# Shaping a minibinder against a Thermoanaerobacter methyltransferase

The target is methyltransferase type 11 from Thermoanaerobacter kivui, possibly just one domain: MNMNKKDYFNMMAEKWDEICYHEPAKLQYIMQKINPQKGDKVLDVGTGTGVLIPYILPYIGDKGEVVAVDFSEKMIEQAYRKHKYENVKFICADIIEVSLLYEYFDIAICYSVFPHFEDKRVVIAKIANLLKNDGKLVICHSQGRNTINNLHKNLPSPVSADFLPDVDTMKDYLVKANIEPTITIDNEEVYIIMGYKHN

The starting design is an 86-residue minibinder: HSFELLKRAESLVELYYLAVAHLRAIANDMGASEEEAERIMSELDRLTEGGDPEAIRRYVREVAERAGLSDEELQEAVSRYFSGAF

In silico complex, binder last:
Amino acid sequence: MNMNKKDYFNMMAEKWDEICYHEPAKLQYIMQKINPQKGDKVLDVGTGTGVLIPYILPYIGDKGEVVAVDFSEKMIEQAYRKHKYENVKFICADIIEVSLLYEYFDIAICYSVFPHFEDKRVVIAKIANLLKNDGKLVICHSQGRNTINNLHKNLPSPVSADFLPDVDTMKDYLVKANIEPTITIDNEEVYIIMGYKHN
Amino acid sequence: HSFELLKRAESLVELYYLAVAHLRAIANDMGASEEEAERIMSELDRLTEGGDPEAIRRYVREVAERAGLSDEELQEAVSRYFSGAF
Repeated sequence: MNMNKKDYFNMMAEKWDEICYHEPAKLQYIMQKINPQKGDKVLDVGTGTGVLIPYILPYIGDKGEVVAVDFSEKMIEQAYRKHKYENVKFICADIIEVSLLYEYFDIAICYSVFPHFEDKRVVIAKIANLLKNDGKLVICHSQGRNTINNLHKNLPSPVSADFLPDVDTMKDYLVKANIEPTITIDNEEVYIIMGYKHN
Repeated sequence: HSFELLKRAESLVELYYLAVAHLRAIANDMGASEEEAERIMSELDRLTEGGDPEAIRRYVREVAERAGLSDEELQEAVSRYFSGAF
């Protein structure tokens, strides 16, 4: 069977949360490391069904904002049904092409999405442009890199070659986008790479 | 529940991807060798080429039963296998 990635995620979207599980304790741990502040403007890149949104909102409060982006129409439809908050906005778009204000976001988070991007350098560069000076980029998963890559390798196209790069490669991508890496966690339980945009 | 998910598939293509997810999770739970897991997946490919959705659903149930998994245990195995992976 041979289908493109957008069609795959659109087809799987309605049943996605019945297959994919995200351990709350791991999500809480990741959010503690990110440590969003009250009033922060957060970009949720590749939001999927919006699984991270309920974990972001307690940190940023009512005066904060989440802009959640995913290229799959059906994923956005699921996320919108599940997460109705006045300070959360959903956009169905490719992150590379999305029309958003430059230097607007305090934090951009790629949770459980980054292996699926084809042009990883271009995605990071786009996100860097959307971040405020001293804004934070986080690329994170609630599972270890080897487990993720082995699992994807055992699945059929279109996700069979969607791999999470090693830490040194990821650090190089960040540095080239003027984002200085400050936290690196790559173990059997979680993957977290976090950095701050330079002026 | 897992078998209900397979019943709810709206196309052969969707059923195939759901079946892959379940069979990979079963193989992992039972500690299947790479060779045994490949045989399981090859049989799914053959059944999918045959075009009968009920044959696919029966096969997933048969493999789950061979692994000693109830529907609830299969659902747990799928959740465990795909935890934080996508």

The site combines the target's N-terminal region, through Glu23, with Ser112, His116 and a stretch from Ser142 to Val159. The binder meets it with helices 1, 2 and 5 and its C-terminal tail.

All structures and binding outcomes here are computed, not measured. Changes are always to the binder, and the partners they contact belong to the target. Each design is compared with the reference, the best so far, beginning with the starting design.

## The helical face

Problem 1: What do Leu5Phe, Tyr16Trp, Leu18Ile and Phe82Ile do together? Both leucines touch target Lys15, Tyr16 touches Met1 and Pro156, and Phe82 meets Ile19, Leu151 and Leu155.

Solution: Predicted affinity is far lower. No reliable pose emerges, so the cause is unclear.

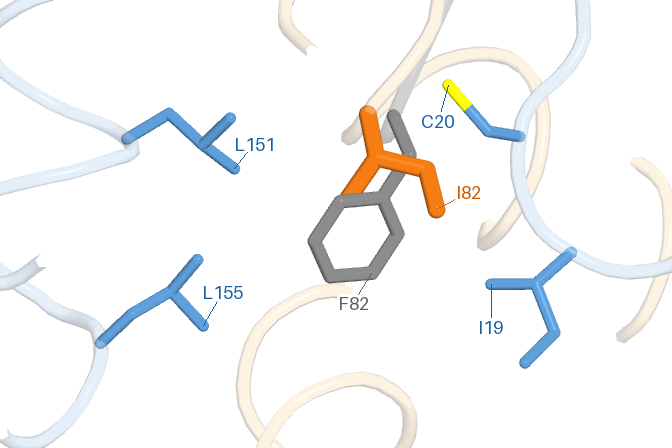
Phe82Ile near target Ile19, Leu151 and Leu155, with the old side chain gray, the new one orange and target residues blue. Only one of the repeated predictions is pictured each time, with dashes for its possible hydrogen bonds; some don't hold up in repeat predictions, and the text doesn't count them.

Problem 2: How do Tyr17Gln, Arg24Trp and Ser83Arg fare? Tyr17 nestles among target Tyr8, Pro156 and several methionines, Arg24 hydrogen-bonds to Asn154's backbone, and Ser83's backbone bonds to Gln143.

Solution: The predicted effect is negative. Arg83 gains a salt bridge to target Glu23 and Trp24 keeps the Asn154 bond, but Gln17 loses Met1, Met3 and Met12. Thinner packing, also around target Leu151, may contribute.

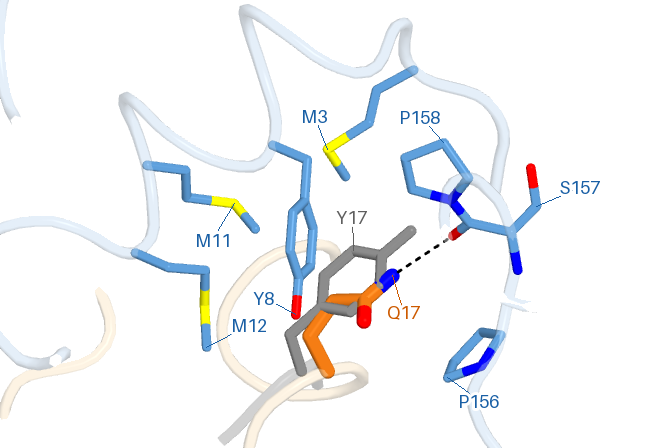
Tyr17Gln beside target Tyr8, Met11, Met12 and Pro156.

Problem 3: What about Leu5Asn, Arg8His, Glu14Asp and Tyr16Gln? Leu5 and Tyr16 provide packing, while Arg8 and Glu14 form salt bridges with target Glu18 and Lys15.

Solution: This is expected to be a much weaker binder, with no dependable pose. Shorter side chains may sacrifice both packing and charge pairing.

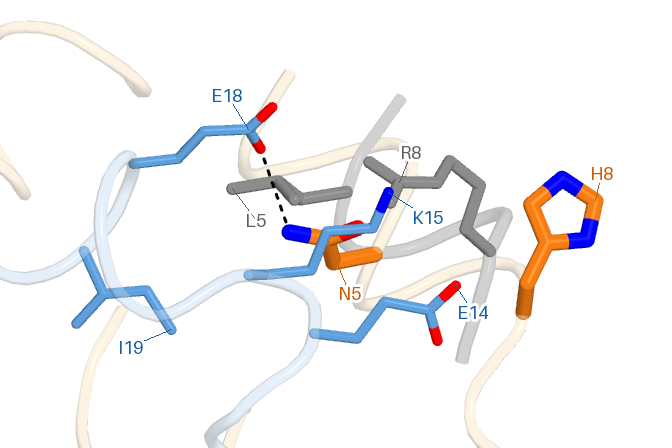
Leu5Asn and Arg8His near target Lys15 and Glu18.

## The tail and its neighbours

Problem 4: What follows from Leu5Arg, Tyr16Lys, Ser79Trp and Phe86His? Leu5 and Tyr16 pack as before, Ser79 grazes target Ile19 and Tyr21, and Phe86 fills a pocket including Trp16, Cys20, His116 and Leu155.

Solution: The set is predicted to impair binding severely, and its placement is uncertain. Adding charge or polarity at three packing positions is a plausible cause.

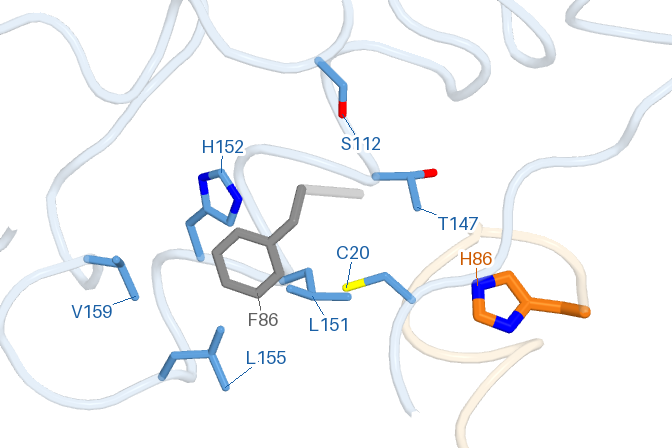
Phe86His, overlaid on the earlier pose, near target Cys20, His152 and Leu155.

Problem 5: Do His1Met, His22Leu, Met41Ile and Gln75Arg matter? None of the original residues touches the target consistently.

Solution: Predicted affinity is about the same, so the reference stays. Of the four, only the binder's new Met1 makes steady contact, with target Glu18.

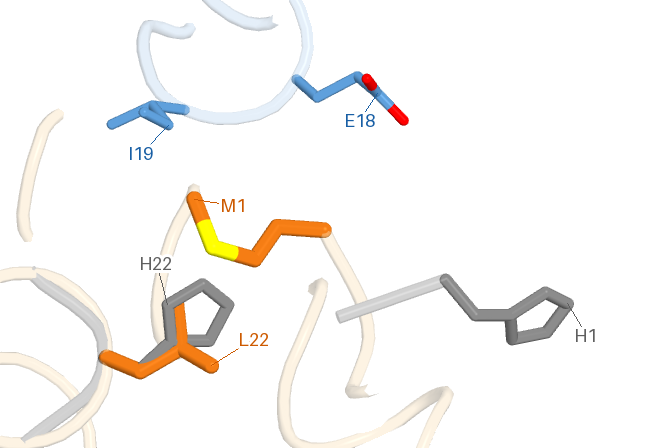
His1Met and His22Leu with target Glu18 and Ile19, the old binder overlaid on the new pose.

Problem 6: How do Tyr17Gln, Ala21Met and Ser79Arg combine? Tyr17 lies against target Tyr8 and the methionines, Ala21 has no lasting contact, and Ser79 only brushes Ile19 and Tyr21.

Solution: The predicted effect is positive, and this becomes the reference. Met21 reaches target Met12, Ile19 and Leu155, while Arg79 lies against Tyr21 and hydrogen-bonds to Asp17's backbone. Since Gln17 also appears in design 2, these two longer side chains are the likelier contributors.

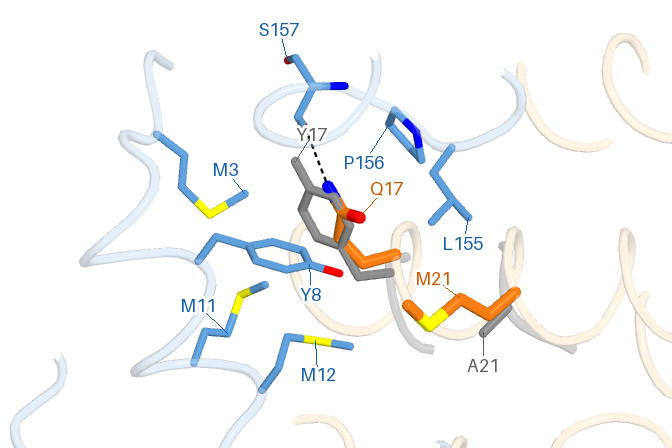
Tyr17Gln and Ala21Met among target Tyr8, Met12, Leu155 and Pro156.

Problem 7: What happens with Arg8Gly, Ala9Met, Arg79Lys and Phe86Val? Arg8 pairs with target Glu18, Ala9 skims Lys15, Arg79 rests on Tyr21, and Phe86 occupies its pocket.

Solution: Predicted affinity drops sharply. Gly8 loses the salt bridge, and Val86 keeps Trp16 and Cys20 but misses His152 and Leu155, probably underfilling the pocket.

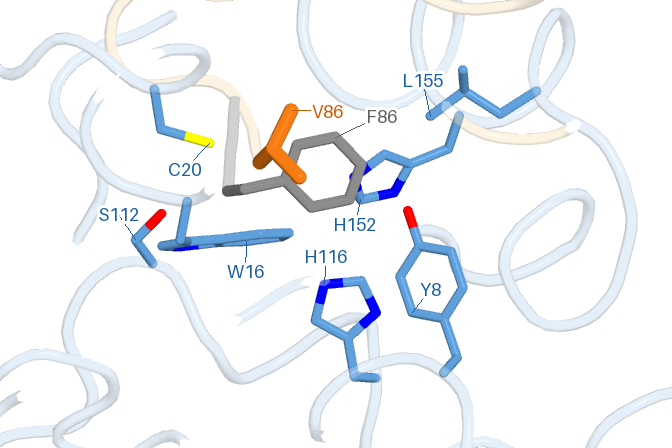
Phe86Val among target Trp16, Cys20, His116 and Leu155.

## Around the middle of helix 2

Problem 8: What is the effect of Gln17Phe, Leu18Val, Val78Thr and Tyr81Phe? Gln17 hydrogen-bonds to target Ser157's backbone, Leu18 touches Met12 and Lys15, Val78 meets Ile19, and Tyr81 meets Leu151.

Solution: A much weaker binder is expected. Phe17 lacks the hydrogen bond, and Val18 and Thr78 hardly reach their partners. Looser packing over target Met12 and Ile19 may be responsible.

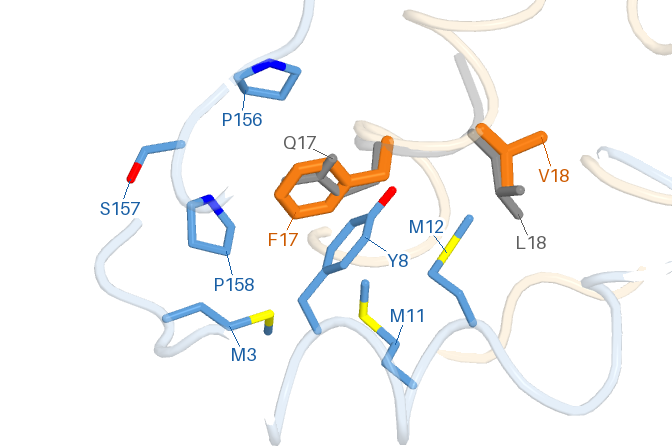
Gln17Phe and Leu18Val near target Tyr8, Met12 and Ser157.

Problem 9: Where do Ser2Ala, Val13Glu, Gln17His and Ser83Arg lead? Ser2 has no steady partner, Val13 touches target Met3 and Met11, Gln17 sits by Tyr8 and Ser157, and Ser83's backbone bonds to Gln143.

Solution: They are predicted to improve binding, and all four enter the reference. Glu13 adds target Met1, His17 gains Met12 while losing Met3 and Ser157, and Arg83 packs against Tyr21 and pairs with Glu23. That salt bridge may help, although it does not rescue design 2.

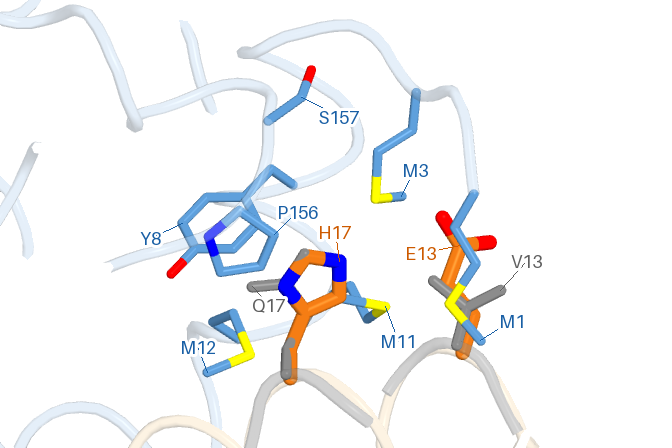
Gln17His and Val13Glu beside target Met1, Met3, Met11 and Met12.

Problem 10: What comes of Tyr16Val, His17Met, Val20Tyr and Gly84Asn? The first three all touch target Pro156, and Gly84 shares a backbone hydrogen bond with Tyr21.

Solution: The predicted effect is strongly negative. Asn84 adds bonds to target Glu23, but Val16 loses its partners, Ala85 its His152 bond and Phe86 its His116 packing. The new polar contacts apparently cannot compensate.

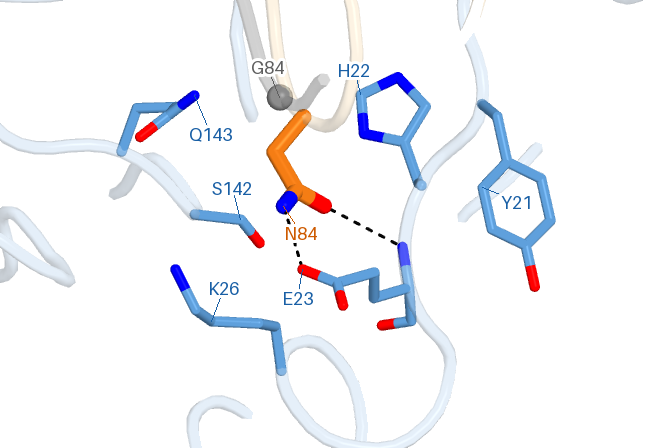
Gly84Asn near target Tyr21, Glu23 and Gln143.

## The two ends of the interface

Problem 11: How do Tyr81Phe, Gly84Asn, Ala85Glu and Phe86Ile perform? Tyr81 touches target Leu151, the backbones of Gly84 and Ala85 bond to Tyr21 and His152, and Phe86 fills the pocket.

Solution: Predicted affinity is much lower. The His152 bond disappears and Ile86 only skims the pocket walls, suggesting a poorly seated tail.

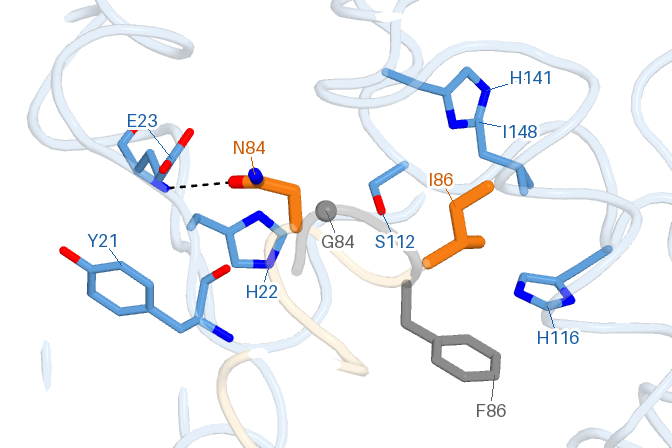
Phe86Ile and Gly84Asn near target Tyr21, Glu23, Ser112 and His116.

Problem 12: And Glu13Asp, Tyr16Ser and Arg24Lys? Glu13 touches target Met1, Met3 and Met11, Tyr16 spans Met1 and Pro156, and Arg24 bonds to Asn154.

Solution: These are predicted to impair binding greatly. Asp13 retains only Met3, Ser16 loses contact, and Lys24 drops the hydrogen bond. Each replacement may lack the necessary reach.

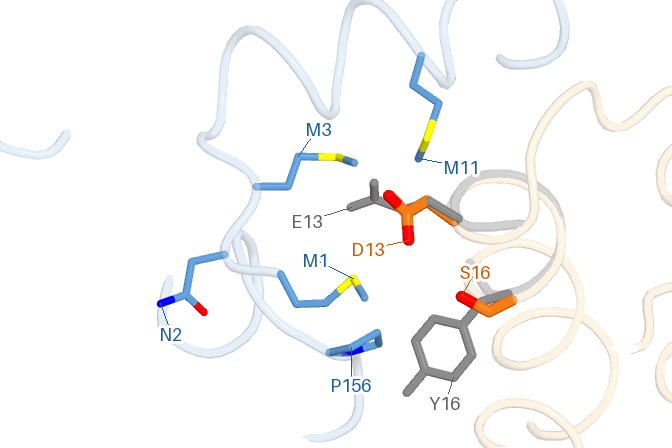
Glu13Asp and Tyr16Ser near target Met1, Met3 and Pro156.

Problem 13: What do Leu5Ile, Glu14Asp, Tyr16Phe and Phe86Ile bring? Leu5 touches target Lys15, Glu18 and Ile19, Glu14 pairs with Lys15, and the aromatics sit as before.

Solution: Expect a far weaker binder. Asp14 and Phe16 keep their contacts, but Ile86 misses target His152 and Leu155, and Arg83 loses its salt bridge. The tail is again a likely culprit.

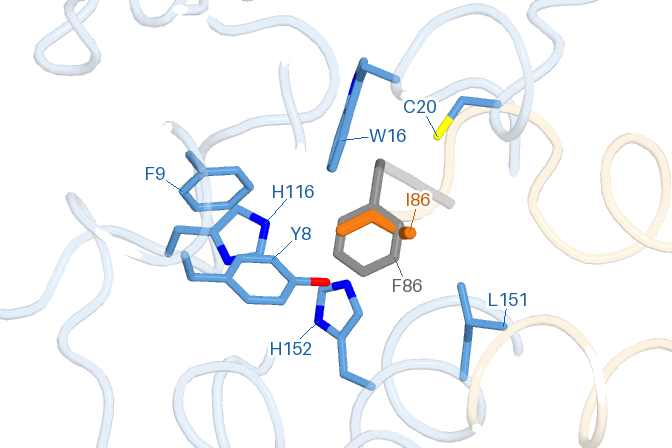
Phe86Ile beside target Trp16, Cys20 and His116.

Problem 14: How do Arg8Trp, Glu13Gln and His17Met compare? Arg8 pairs with target Glu18, while Glu13 and His17 cover the N-terminal methionines.

Solution: Predicted affinity is lower. Trp8 cannot form the salt bridge, Gln13 holds only target Met3, and Met17 loses Met12. Any of these could contribute.

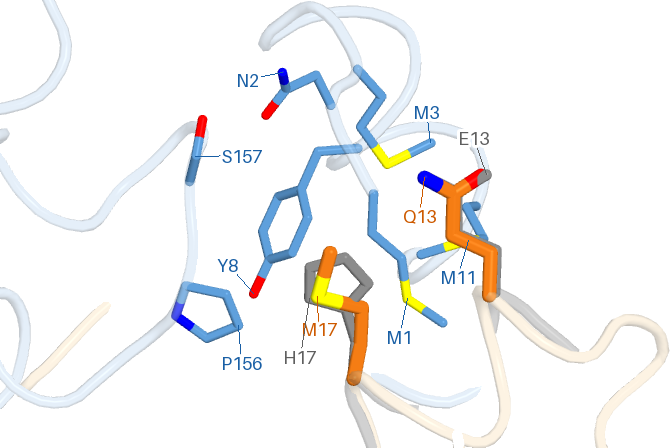
His17Met and Glu13Gln near target Met3, Tyr8 and Met11.

## Position 13 and the surrounding packing

Problem 15: What about His1Gly, Glu13Val and Asn28Asp? Only Glu13 has steady partners, target Met1, Met3 and Met11.

Solution: The predicted effect is neutral, leaving the reference in place. Val13 touches the same methionines, so charge seems unnecessary here.

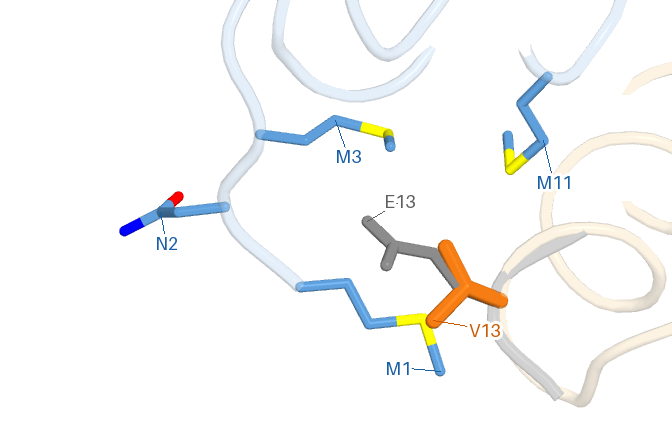
Glu13Val with target Met1, Met3 and Met11.

Problem 16: What results from Glu13Gln, Arg79Val and Tyr81His? The original residues touch the target's methionines, Tyr21 and Leu151, respectively.

Solution: Predicted binding hardly shifts, and the reference stands. Gln13 and His81 keep their partners, while Val79 only grazes the target. Arg79 thus looks dispensable, pointing tentatively to Met21 in design 6.

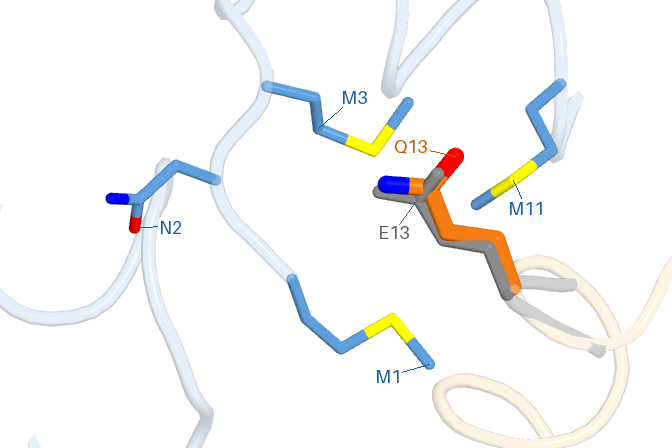
Glu13Gln with target Met1, Met3 and Met11.

Problem 17: How do Leu5Pro, Leu12Ile, Leu18Met and Tyr81Met fare? Leu5 and Leu18 share target Lys15, Leu12 touches Met1, and Tyr81 touches Leu151.

Solution: Predicted affinity falls steeply. Both new methionines maintain contact, but Ile12 barely reaches target Met1 and Pro5 keeps only Glu18. Proline may also distort helix 1.

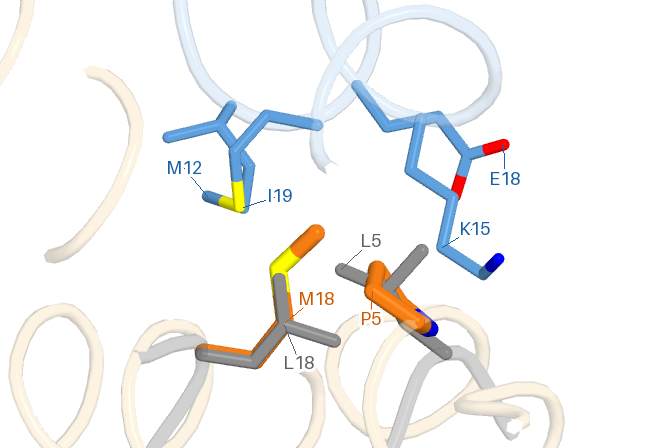
Leu18Met and Leu5Pro near target Met12, Lys15, Glu18 and Ile19.

Problem 18: What do His17Ile, Met21Val, Arg79Trp and Phe86Glu do? His17 touches target Pro156 and its neighbours in space, Met21 spans Ile19 and Leu155, Arg79 touches Tyr21, and Phe86 fills the pocket.

Solution: They are predicted to impair binding substantially. Ile17 loses target Pro156, and Val21 and Glu86 both lose Leu155. Glu86 hydrogen-bonds to Trp16 and His22, but burying its charge is probably costly.

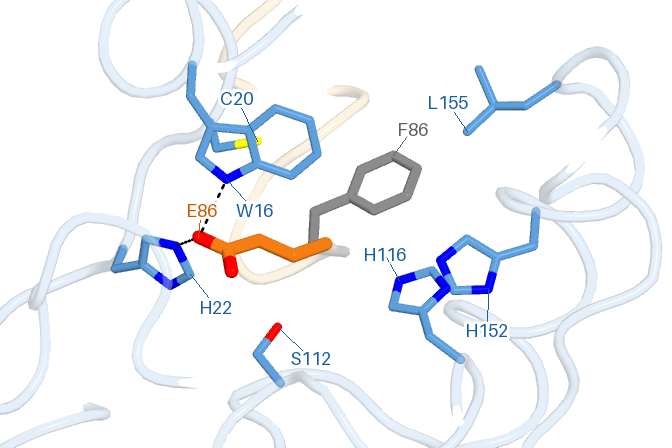
Phe86Glu among target Trp16, His22, Ser112 and His116.

## The whole interface

Design 9 is the best overall, with a confidently modelled interface and far higher predicted affinity than the start. It carries Ser2Ala, Val13Glu, Tyr17His, Ala21Met, Ser79Arg and Ser83Arg: HAFELLKRAESLEELYHLAVMHLRAIANDMGASEEEAERIMSELDRLTEGGDPEAIRRYVREVAERAGLSDEELQEAVRRYFRGAF

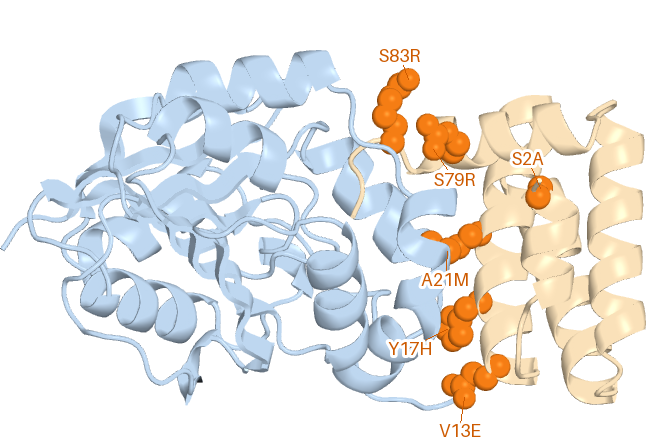
The final complex, target pale blue and binder pale orange, with changed side chains as orange spheres.

The predictions favor a nonpolar ring at binder position 86, filling the pocket by target Trp16 and Leu155, and a tail that keeps its backbone hydrogen bonds. They also favor Tyr16 across target Met1 and Pro156, and leucines at 5 and 18. Every design replacing any of these four residues fares much worse, although no change is tested alone.

The favored combination adds a long hydrophobic side chain at 21 and histidine at 17, with salt bridges from binder Arg8, Glu14 and Arg83 to target Glu18, Lys15 and Glu23. Positions 13, 79 and 81 appear more tolerant. Avoid shrinking the main packing residues, putting proline in helix 1, or trading the tail's hydrophobic fit for extra polar contacts.